The target is a bacterial nitroreductase.

Target sequence: MADPIKEASDSGWIAKHRDLYLENGEAGHMWDSAIAGGPGPIPTLLLFTTGRKSGKESIMPLIYGDIESGVVIIASKGGNPSHPGWYHNLMNQNEVKVQVKNDVYQAKTRIISGNERESVWKMMAELYPPYNDYQAATERHIPVIALERI

Starting minibinder: QLDEIKVEVSKESDDKGEYYYIKLQQGDTEFELKLYIDKGTVEFKSKDGEVTLANFTELIKFLLSLKSEDPELVEAAFDVFGDIVEVMFPQ

Predicted complex (target, then binder):
């Protein structure tokens, strides 16, 4: 039997959203989050990482928010007890390529912690309230990651 | 002494559209789900009945309500849905 989750990765919403974003970052920037329980259109970026095992480029659309030093993303994986694959790839790299709309740049990563994390989490959950439900679903400390332009 | 968890996942369609069919079994307990790809609605079925959930976040909340009675089966459901989330939604 074919692996239906793998088939979905080739033809699902993530693949379609990514392809649209790569074709035109202005067209791909906003994602209608209502299907996931969000408030409708919210901004997304593309994160480019290298697969730790495959060595292949992985391009992942992610919800993001703005902070003074850059943008932030959250490794929520819908409340799964394991971190998402892109997070593992990201932690194996010092720098990552990011695309916001049509702006493509290199960024360094910073794991946000302490009081800053709580403040940023609150902002991100205002943007996309399901983050609170994802955190409630797991004992995993969901990473909050700043991407700061080099 | 817990029974083995069996997981079945397939991509199917009906008059409401394409969906992932997910069946999770442990012993006599069985969860069946249809996760509709375009709208994100979920049809959940167990021996206790059926419920329709409006989106993936409502599914998470519903599964959490089942955790005390079927903790391992609910945990397996979250593993499957985490994999699906990575292919269906920006995180």
């Amino acid at each position: 039997m074919a692996d239906p989750i793998k088939e979905a990765s080739d033809s699902g919403w993530i693949a379609k959203h990514r392809d649209l974003y790569l074709e035109n970052g202005e067209a791909g920037h906003m994602w209608d989050s209502a299907i996931a329980g969000g408030p409708g259109p919210i901004p997304t970026l593309l994160l480019f990482t290298t697969g730790r095992k495959s060595g292949k480029e992985s391009i992942m659309p992610l919800i993001y928010g703005d902070i003074e030093s850059g943008v932030v993303i959250i490794a929520s994986k819908g409340g799964n007890p394991s971190h998402p694959g892109w997070y593992h790839n990201l932690m194996n790299q010092n720098e990552v390529k990011v695309q916001v709309k049509n702006d493509v740049y290199q960024a360094k990563t910073r794991i946000i912690s302490g009081n800053e994390r709580e403040s940023v989490w609150k902002m991100m959950a205002e943007l996309y309230p399901p983050y609170n439900d994802y955190q409630a679903a797991t004992e995993r400390h969901i990473p909050v990651i700043a991407l700061e332009r080099i | 002494q817990l029974d083995e968890i069996k997981v079945e996942v397939s991509k199917e369609s009906d008059d409401k559209g394409e969906y992932y069919y997910i069946k999770l079994q442990q012993g006599d307990t069985e969860f069946e789900l249809k996760l509709y790809i375009d709208k994100g609605t979920v049809e959940f079925k167990s021996k206790d009945g059926e419920v329709t959930l409006a989106n993936f976040t409502e599914l998470i909340k519903f599964l959490l309500s089942l955790k005390s009675e079927d903790p391992e089966l609910v945990e397996a459901a979250f593993d499957v849905f985490g994999d699906i989330v990575e292919v269906m939604f920006p995180q």

All structures and binding effects described here are computed, and none is an experimental finding.

## Variant 1: V9E

V9, in the binder's first strand, rests against target P4. With V9E, computed binding is essentially unchanged, and the starting design remains the template. The glutamate meets target M1 instead. Elsewhere, binder D38 gains a salt bridge to target K16, while binder V87 and Q91 lose backbone hydrogen bonds to target I14 and I63. These shifts may offset one another.

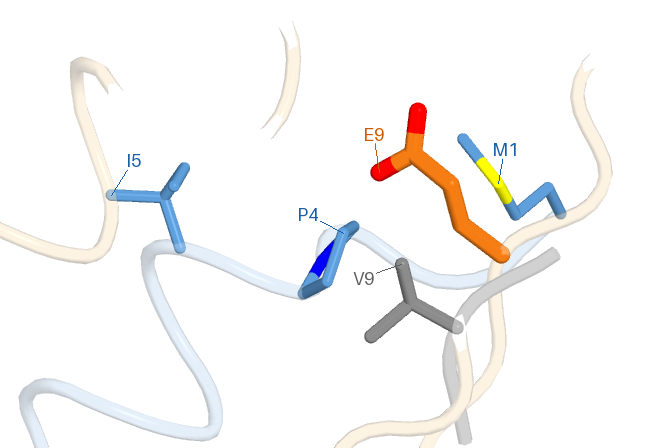
V9E beside target M1, P4 and I5, with the old side chain gray, the new one orange and target residues blue. In every panel, a dashed line is a polar contact in that particular model; only those that persist from model to model count as bonds in the text.

## Variant 2: K11R, N55G, F78I

Binder K11, in the first strand, grazes target P4 and S11, and loop residue N55 lies against target A36 and G37. F78, in the second helix, touches target A137 and hydrogen-bonds through its backbone to target N80.

The variant is a poorer predicted binder and is set aside. R11 remains peripheral, G55 has no steady contact, and I78 only brushes target G79, N80 and A137. Looser packing at 55 or 78 could explain the decline.

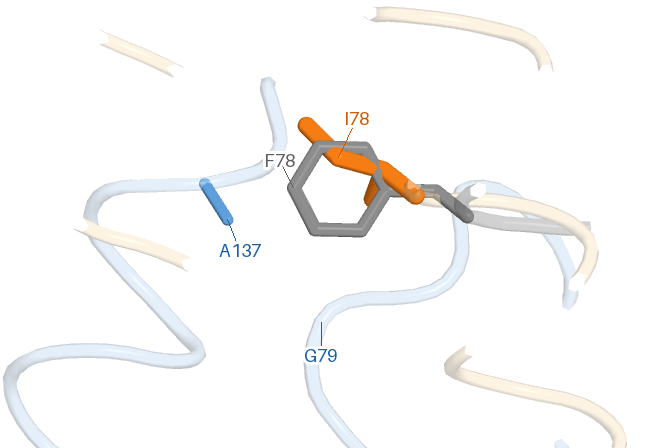
F78I with target G79 and A137.

## Variant 3: I37L, F56P

Binder loop residue I37 has no steady target contact, and F56, at the start of the first helix, skims target I35, A36 and G78.

Together the substitutions are expected to enhance affinity, and this becomes the template. P56 settles against target A36, L37 grazes target I35, and binder D79 gains contacts with target N80 and P81. Proline suits the beginning of a helix and may steady this one against the target, though its effect cannot be separated from that of L37.

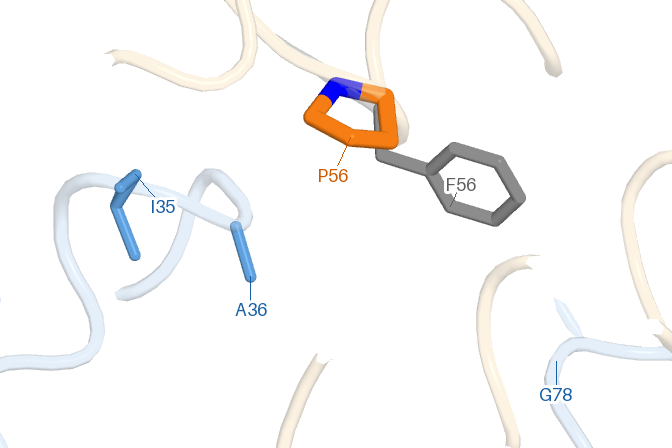
F56P with target I35, A36 and G78.

## Variant 4: I60T, L64Q, D83E

In the binder's first helix, I60 lies against target D133 and Y134, and L64 against target A136. D83, in the second, touches target I5, forms a salt bridge with K77 and hydrogen-bonds to N80.

Computed binding goes down, so the template stays. T60 hydrogen-bonds to the target G78 backbone, Q64 touches A137, and E83 keeps only the I5 contact. The cost may come from replacing nonpolar packing with polar groups, or from a longer acid that misses its partners.

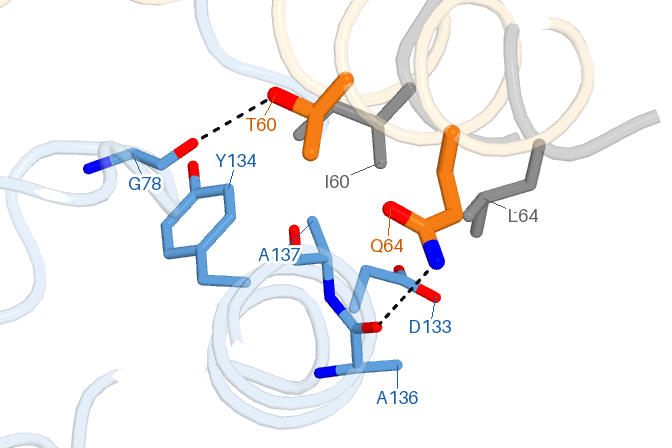
I60T and L64Q with target G78, D133, Y134, A136 and A137.

## Variant 5: V87A, M88Q

Near the end of the binder's second helix, V87 contacts target I5 and S9, while M88 lightly touches target W13 and I14.

The pair is predicted to impair binding and is not kept. A87 retains only the S9 contact, and Q88 brushes target A8, W13 and I14. A polar amide may suit these nonpolar neighbors less well than methionine, but neither substitution is tested alone.

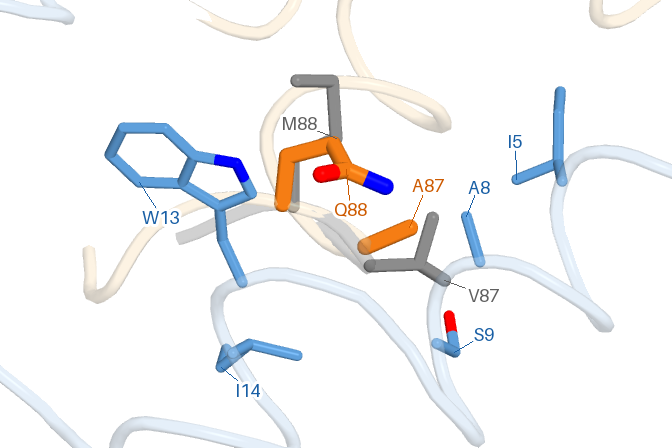
V87A and M88Q with target I5, A8, S9, W13 and I14.

## Variant 6: N55K, I60V

Binder N55 sits against target A36 and G37, and binder I60 against target D133 and Y134.

This variant is predicted to bind far worse and is dropped. It cannot be placed reliably on the target, so its contacts are unknown. Lysine may be hard to accommodate against the target loop, or valine may be too short to fill the space beside Y134.

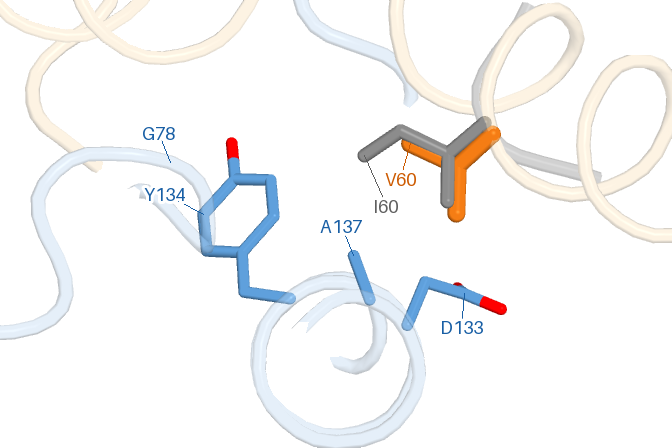
I60V, laid onto the template's pose, with target G78, D133, Y134 and A137.

## Variant 7: K61Y, V87S, F89Q

Binder K61, in the first helix, touches target D133, and V87 meets target I5 and S9. F89, in the binder's C-terminal tail, nestles against target W13, W31 and A36.

The combination is expected to reduce affinity sharply, leaving the template in place. No dependable binding arrangement emerges. Removing an aromatic ring from between tryptophans is a plausible cause, as is losing the positive charge near D133, but the contributions are unresolved.

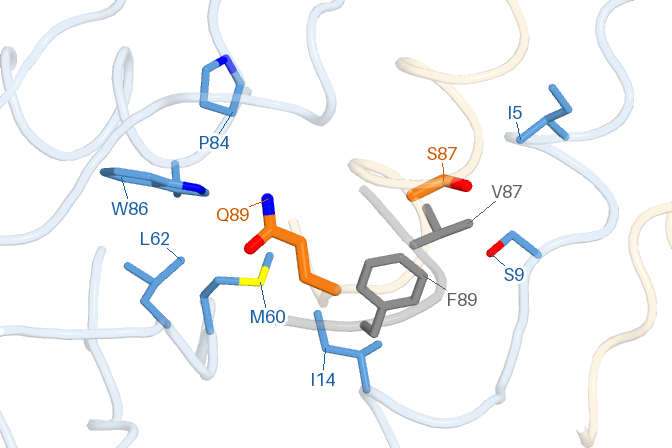
F89Q and V87S, laid onto the template's pose, with target I5, S9, I14, M60, L62, P84 and W86.

## Variant 8: Y20P, K39W

Y20, in the binder's second strand, grazes target I5, and loop residue K39 grazes target I35.

Computed binding falls steeply, and the variant is discarded. P20 touches target A8, W39 still only skims I35, and binder D79 loses its hydrogen bonds to target N80. The local contacts hardly explain so large a drop. Proline lacks the backbone NH used in strand pairing, so it may disturb the binder's own sheet.

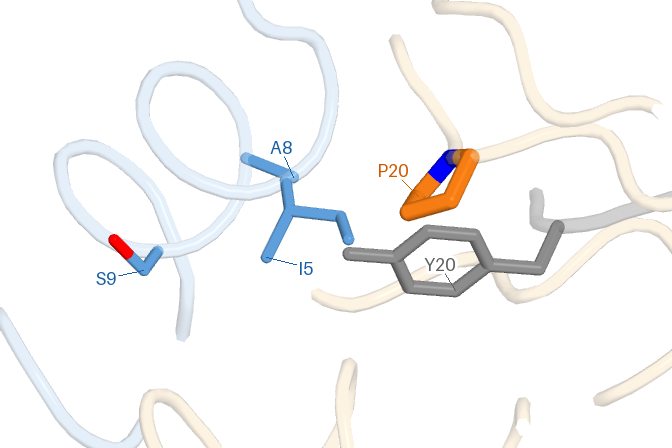
Y20P with target I5, A8 and S9.

## Variant 9: T57S, F78I

T57, in the binder's first helix, hydrogen-bonds to the target A36 backbone and contacts P130 and D133. Binder F78 touches target A137.

The result is a much poorer predicted binder, and the template stands. S57 touches target Y134 but makes none of threonine's contacts, suggesting that the methyl group helps seat the hydroxyl. I78 shifts toward target P81, with a backbone hydrogen bond to N80. Because F78I also appears in variant 2, it remains a suspect too.

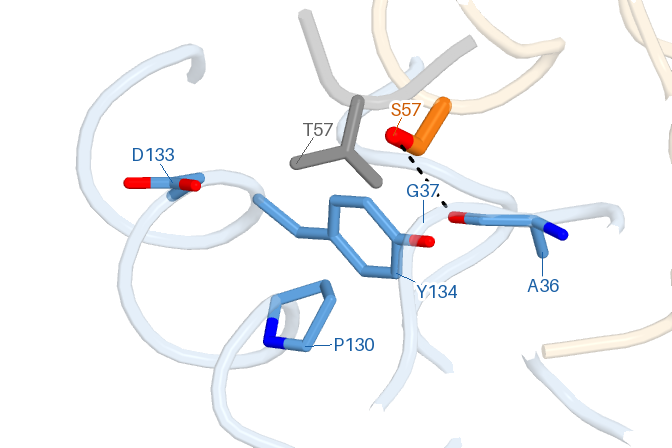
T57S with target A36, G37, P130, D133 and Y134.

## Variant 10: F78V, P90R

Binder F78 contacts target A137, while P90, in the tail, fits among target W31, T44, P61 and L62.

These substitutions are predicted to impair binding severely and are not carried forward. V78 makes only glancing contacts. R90 reaches target I14, H17, W31, P61 and I63 and hydrogen-bonds to H17, but binder Q91 loses hydrogen bonds to target S76 and G78. A long, charged side chain may displace the tail from this largely nonpolar pocket, and valine may add to the loss.

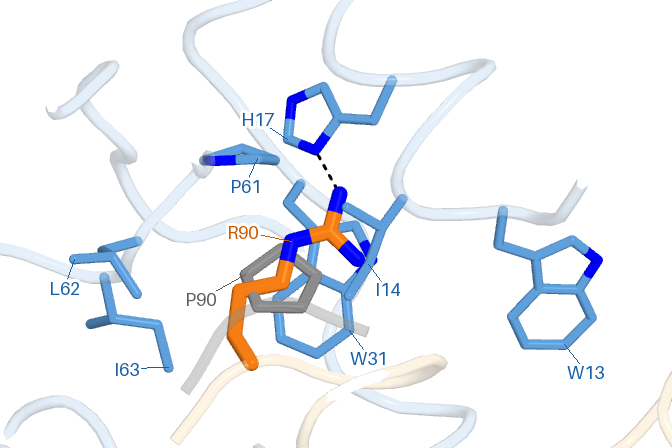
P90R with target W13, I14, H17, W31, P61, L62 and I63.

## Variant 11: D79A

D79, in the binder's second helix, touches target P81 and hydrogen-bonds to target N80 through both backbone and side chain.

D79A is predicted to improve binding and becomes the template. Alanine keeps the backbone bond and the P81 contact, so the carboxylate appears dispensable. Its hydrogen bond may not have repaid the cost of partly burying a charge, and alanine also favors a helix.

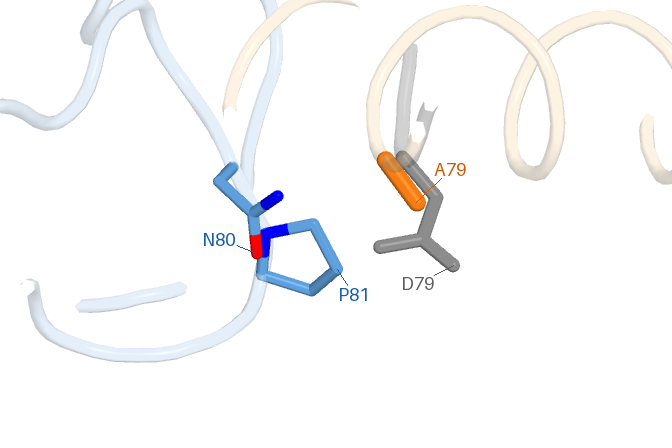
D79A with target N80 and P81.

## Variant 12: K61R, E86A

Binder K61 touches target D133. E86, in the second helix, lies against target K77 and forms a salt bridge with it.

Computed binding goes up, and both substitutions enter the template. R61 forms a salt bridge with D133, A86 keeps nonpolar contact with K77, and binder Q91 regains a hydrogen bond to target S76. Arginine's broad guanidinium group may engage the aspartate better, while binder D83 offers K77 another acidic partner. Either substitution could account for the gain.

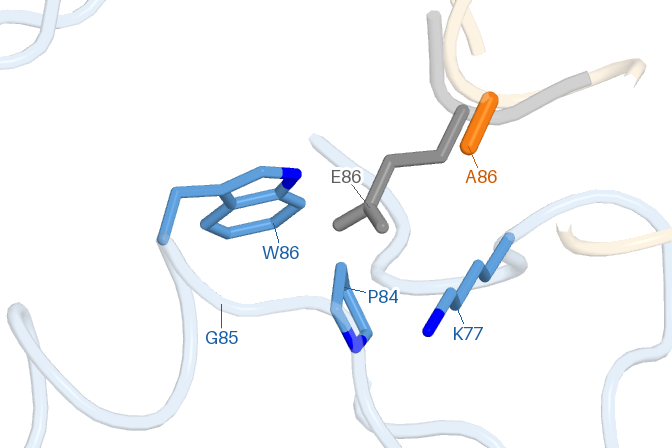
E86A with target K77, P84, G85 and W86.

## Variant 13: I22V, F78L, V87A

I22, in the binder's second strand, has no steady target contact, and F78 touches target A137. V87 meets target I5, A8 and S9 and shares a backbone hydrogen bond with I14.

This variant is predicted to bind better and takes over as the template. V22 stays clear of the target, and L78 keeps the A137 contact that isoleucine and valine largely lost. A87 makes only light contacts, the I14 backbone bond passes to binder M88, and binder P90 regains target P61. The smaller residue may let the tail settle, but V87A also belongs to variant 5, so its value may depend on its companions.

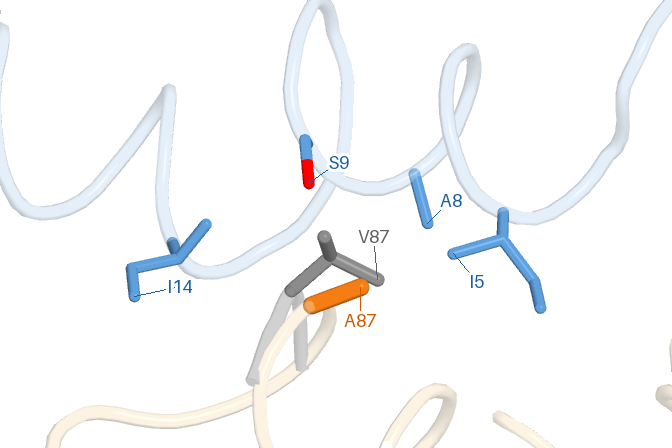
V87A with target I5, A8, S9 and I14.

## Variant 14: Y36F, P56L

Y36, in the binder's third strand, has no steady target contact, while binder P56 rests on target A36.

The pair is expected to reduce affinity and is left behind. Neither new residue holds a steady contact, and binder Q91 loses its bond to target S76. Leucine, like the original phenylalanine, fails to seat firmly on A36, which supports a preference for proline. An effect of F36 within the binder cannot be excluded.

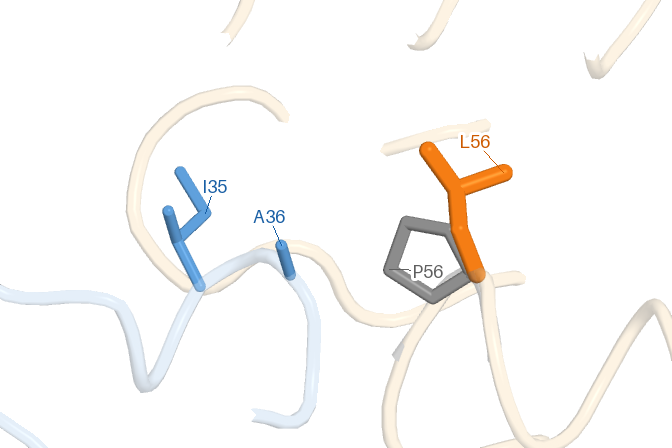
P56L with target I35 and A36.

## Variant 15: L64Q, P90A

Binder L64 contacts target A136, and binder P90 occupies the pocket formed by target W31, T44, P61 and L62.

Predicted binding is worse, so the template is retained. Q64 hydrogen-bonds to the A136 backbone, while A90 gives up the pocket contacts and touches target I14. Binder Q91 shifts toward target W31 and P61, losing its bonds to I63 and S76. As with arginine, replacing proline seems to unseat the tail, although L64Q, shared with variant 4, may contribute.

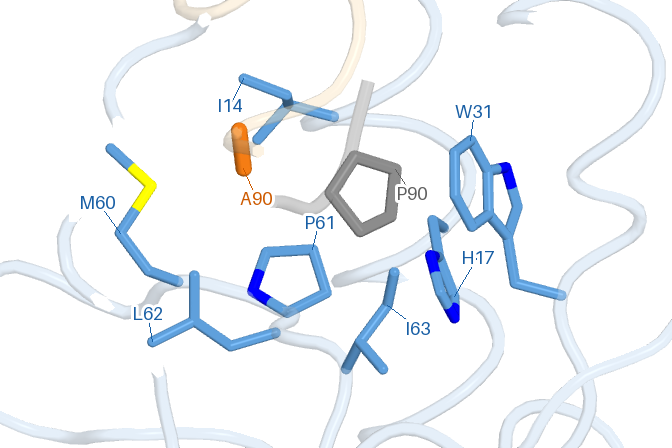
P90A with target I14, H17, W31, M60, P61, L62 and I63.

## Variant 16: V9I, A87H

Binder V9 touches target P4, and binder A87 brushes target I5, A8, S9 and I14.

Computed binding stays about level, and the template is unchanged. I9 reaches target M1 and I5, and H87 rests against I5 and S9, but binder D83 loses its salt bridge to target K77 and its hydrogen bond to N80. Added packing may be canceled by those losses.

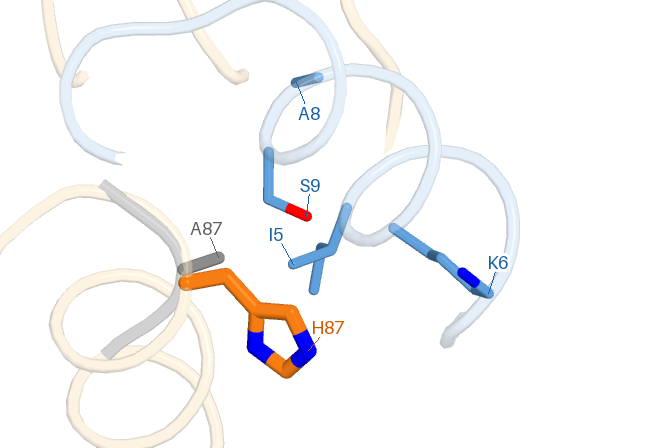
A87H with target I5, K6, A8 and S9.

## The final design

Variant 13 is the best overall, carrying I22V, I37L, F56P, K61R, F78L, D79A, E86A and V87A. It is predicted to bind far better than the starting design, with a confidently modelled interface.

Final sequence: QLDEIKVEVSKESDDKGEYYYVKLQQGDTEFELKLYLDKGTVEFKSKDGEVTLANPTELIRFLLSLKSEDPELVEAALAVFGDIVAAMFPQ

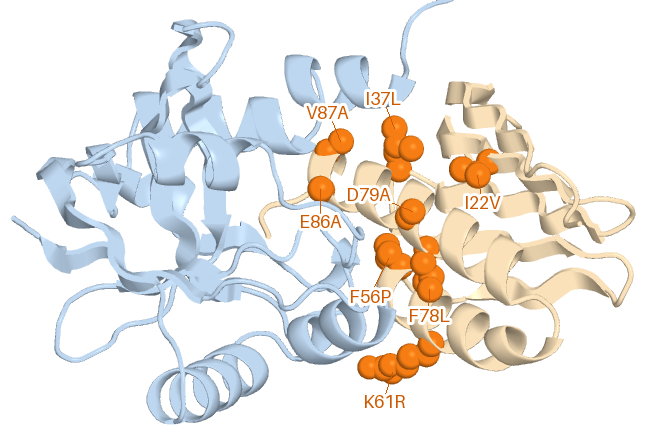
The final complex, with the target pale blue, the binder pale orange and side chains that differ from the start as orange spheres.

## What the target wants

The predictions favor a closely fitted binder tail: aromatic F89 against target W13, W31, I35 and A36, and compact, rigid P90 among target W31, T44, P61 and L62. On either side, binder M88 and Q91 form backbone hydrogen bonds with target I14 and I63, and Q91 also bonds to target S76, G78 and Y131.

Around the first helix, they favor binder N55, P56 and T57 against target A36, nonpolar I60 and L64 along target D133 to A136, and a positive charge at 61, with arginine pairing with target D133. In the second helix, they favor leucine at 78 against target A137, alanine at 79 and 86, and aspartate at 83 for target K77 and N80. Binder positions 9 and 87 appear more tolerant.

The predictions argue against replacing P90 or T57, polar residues at 60, 64, 88 or 89, β-branched residues at 78, and proline at strand position 20. These cautions come from combined substitutions, and only D79A isolates a predicted gain. It shows that a side-chain hydrogen bond is not always worth keeping when a small nonpolar residue preserves the fit.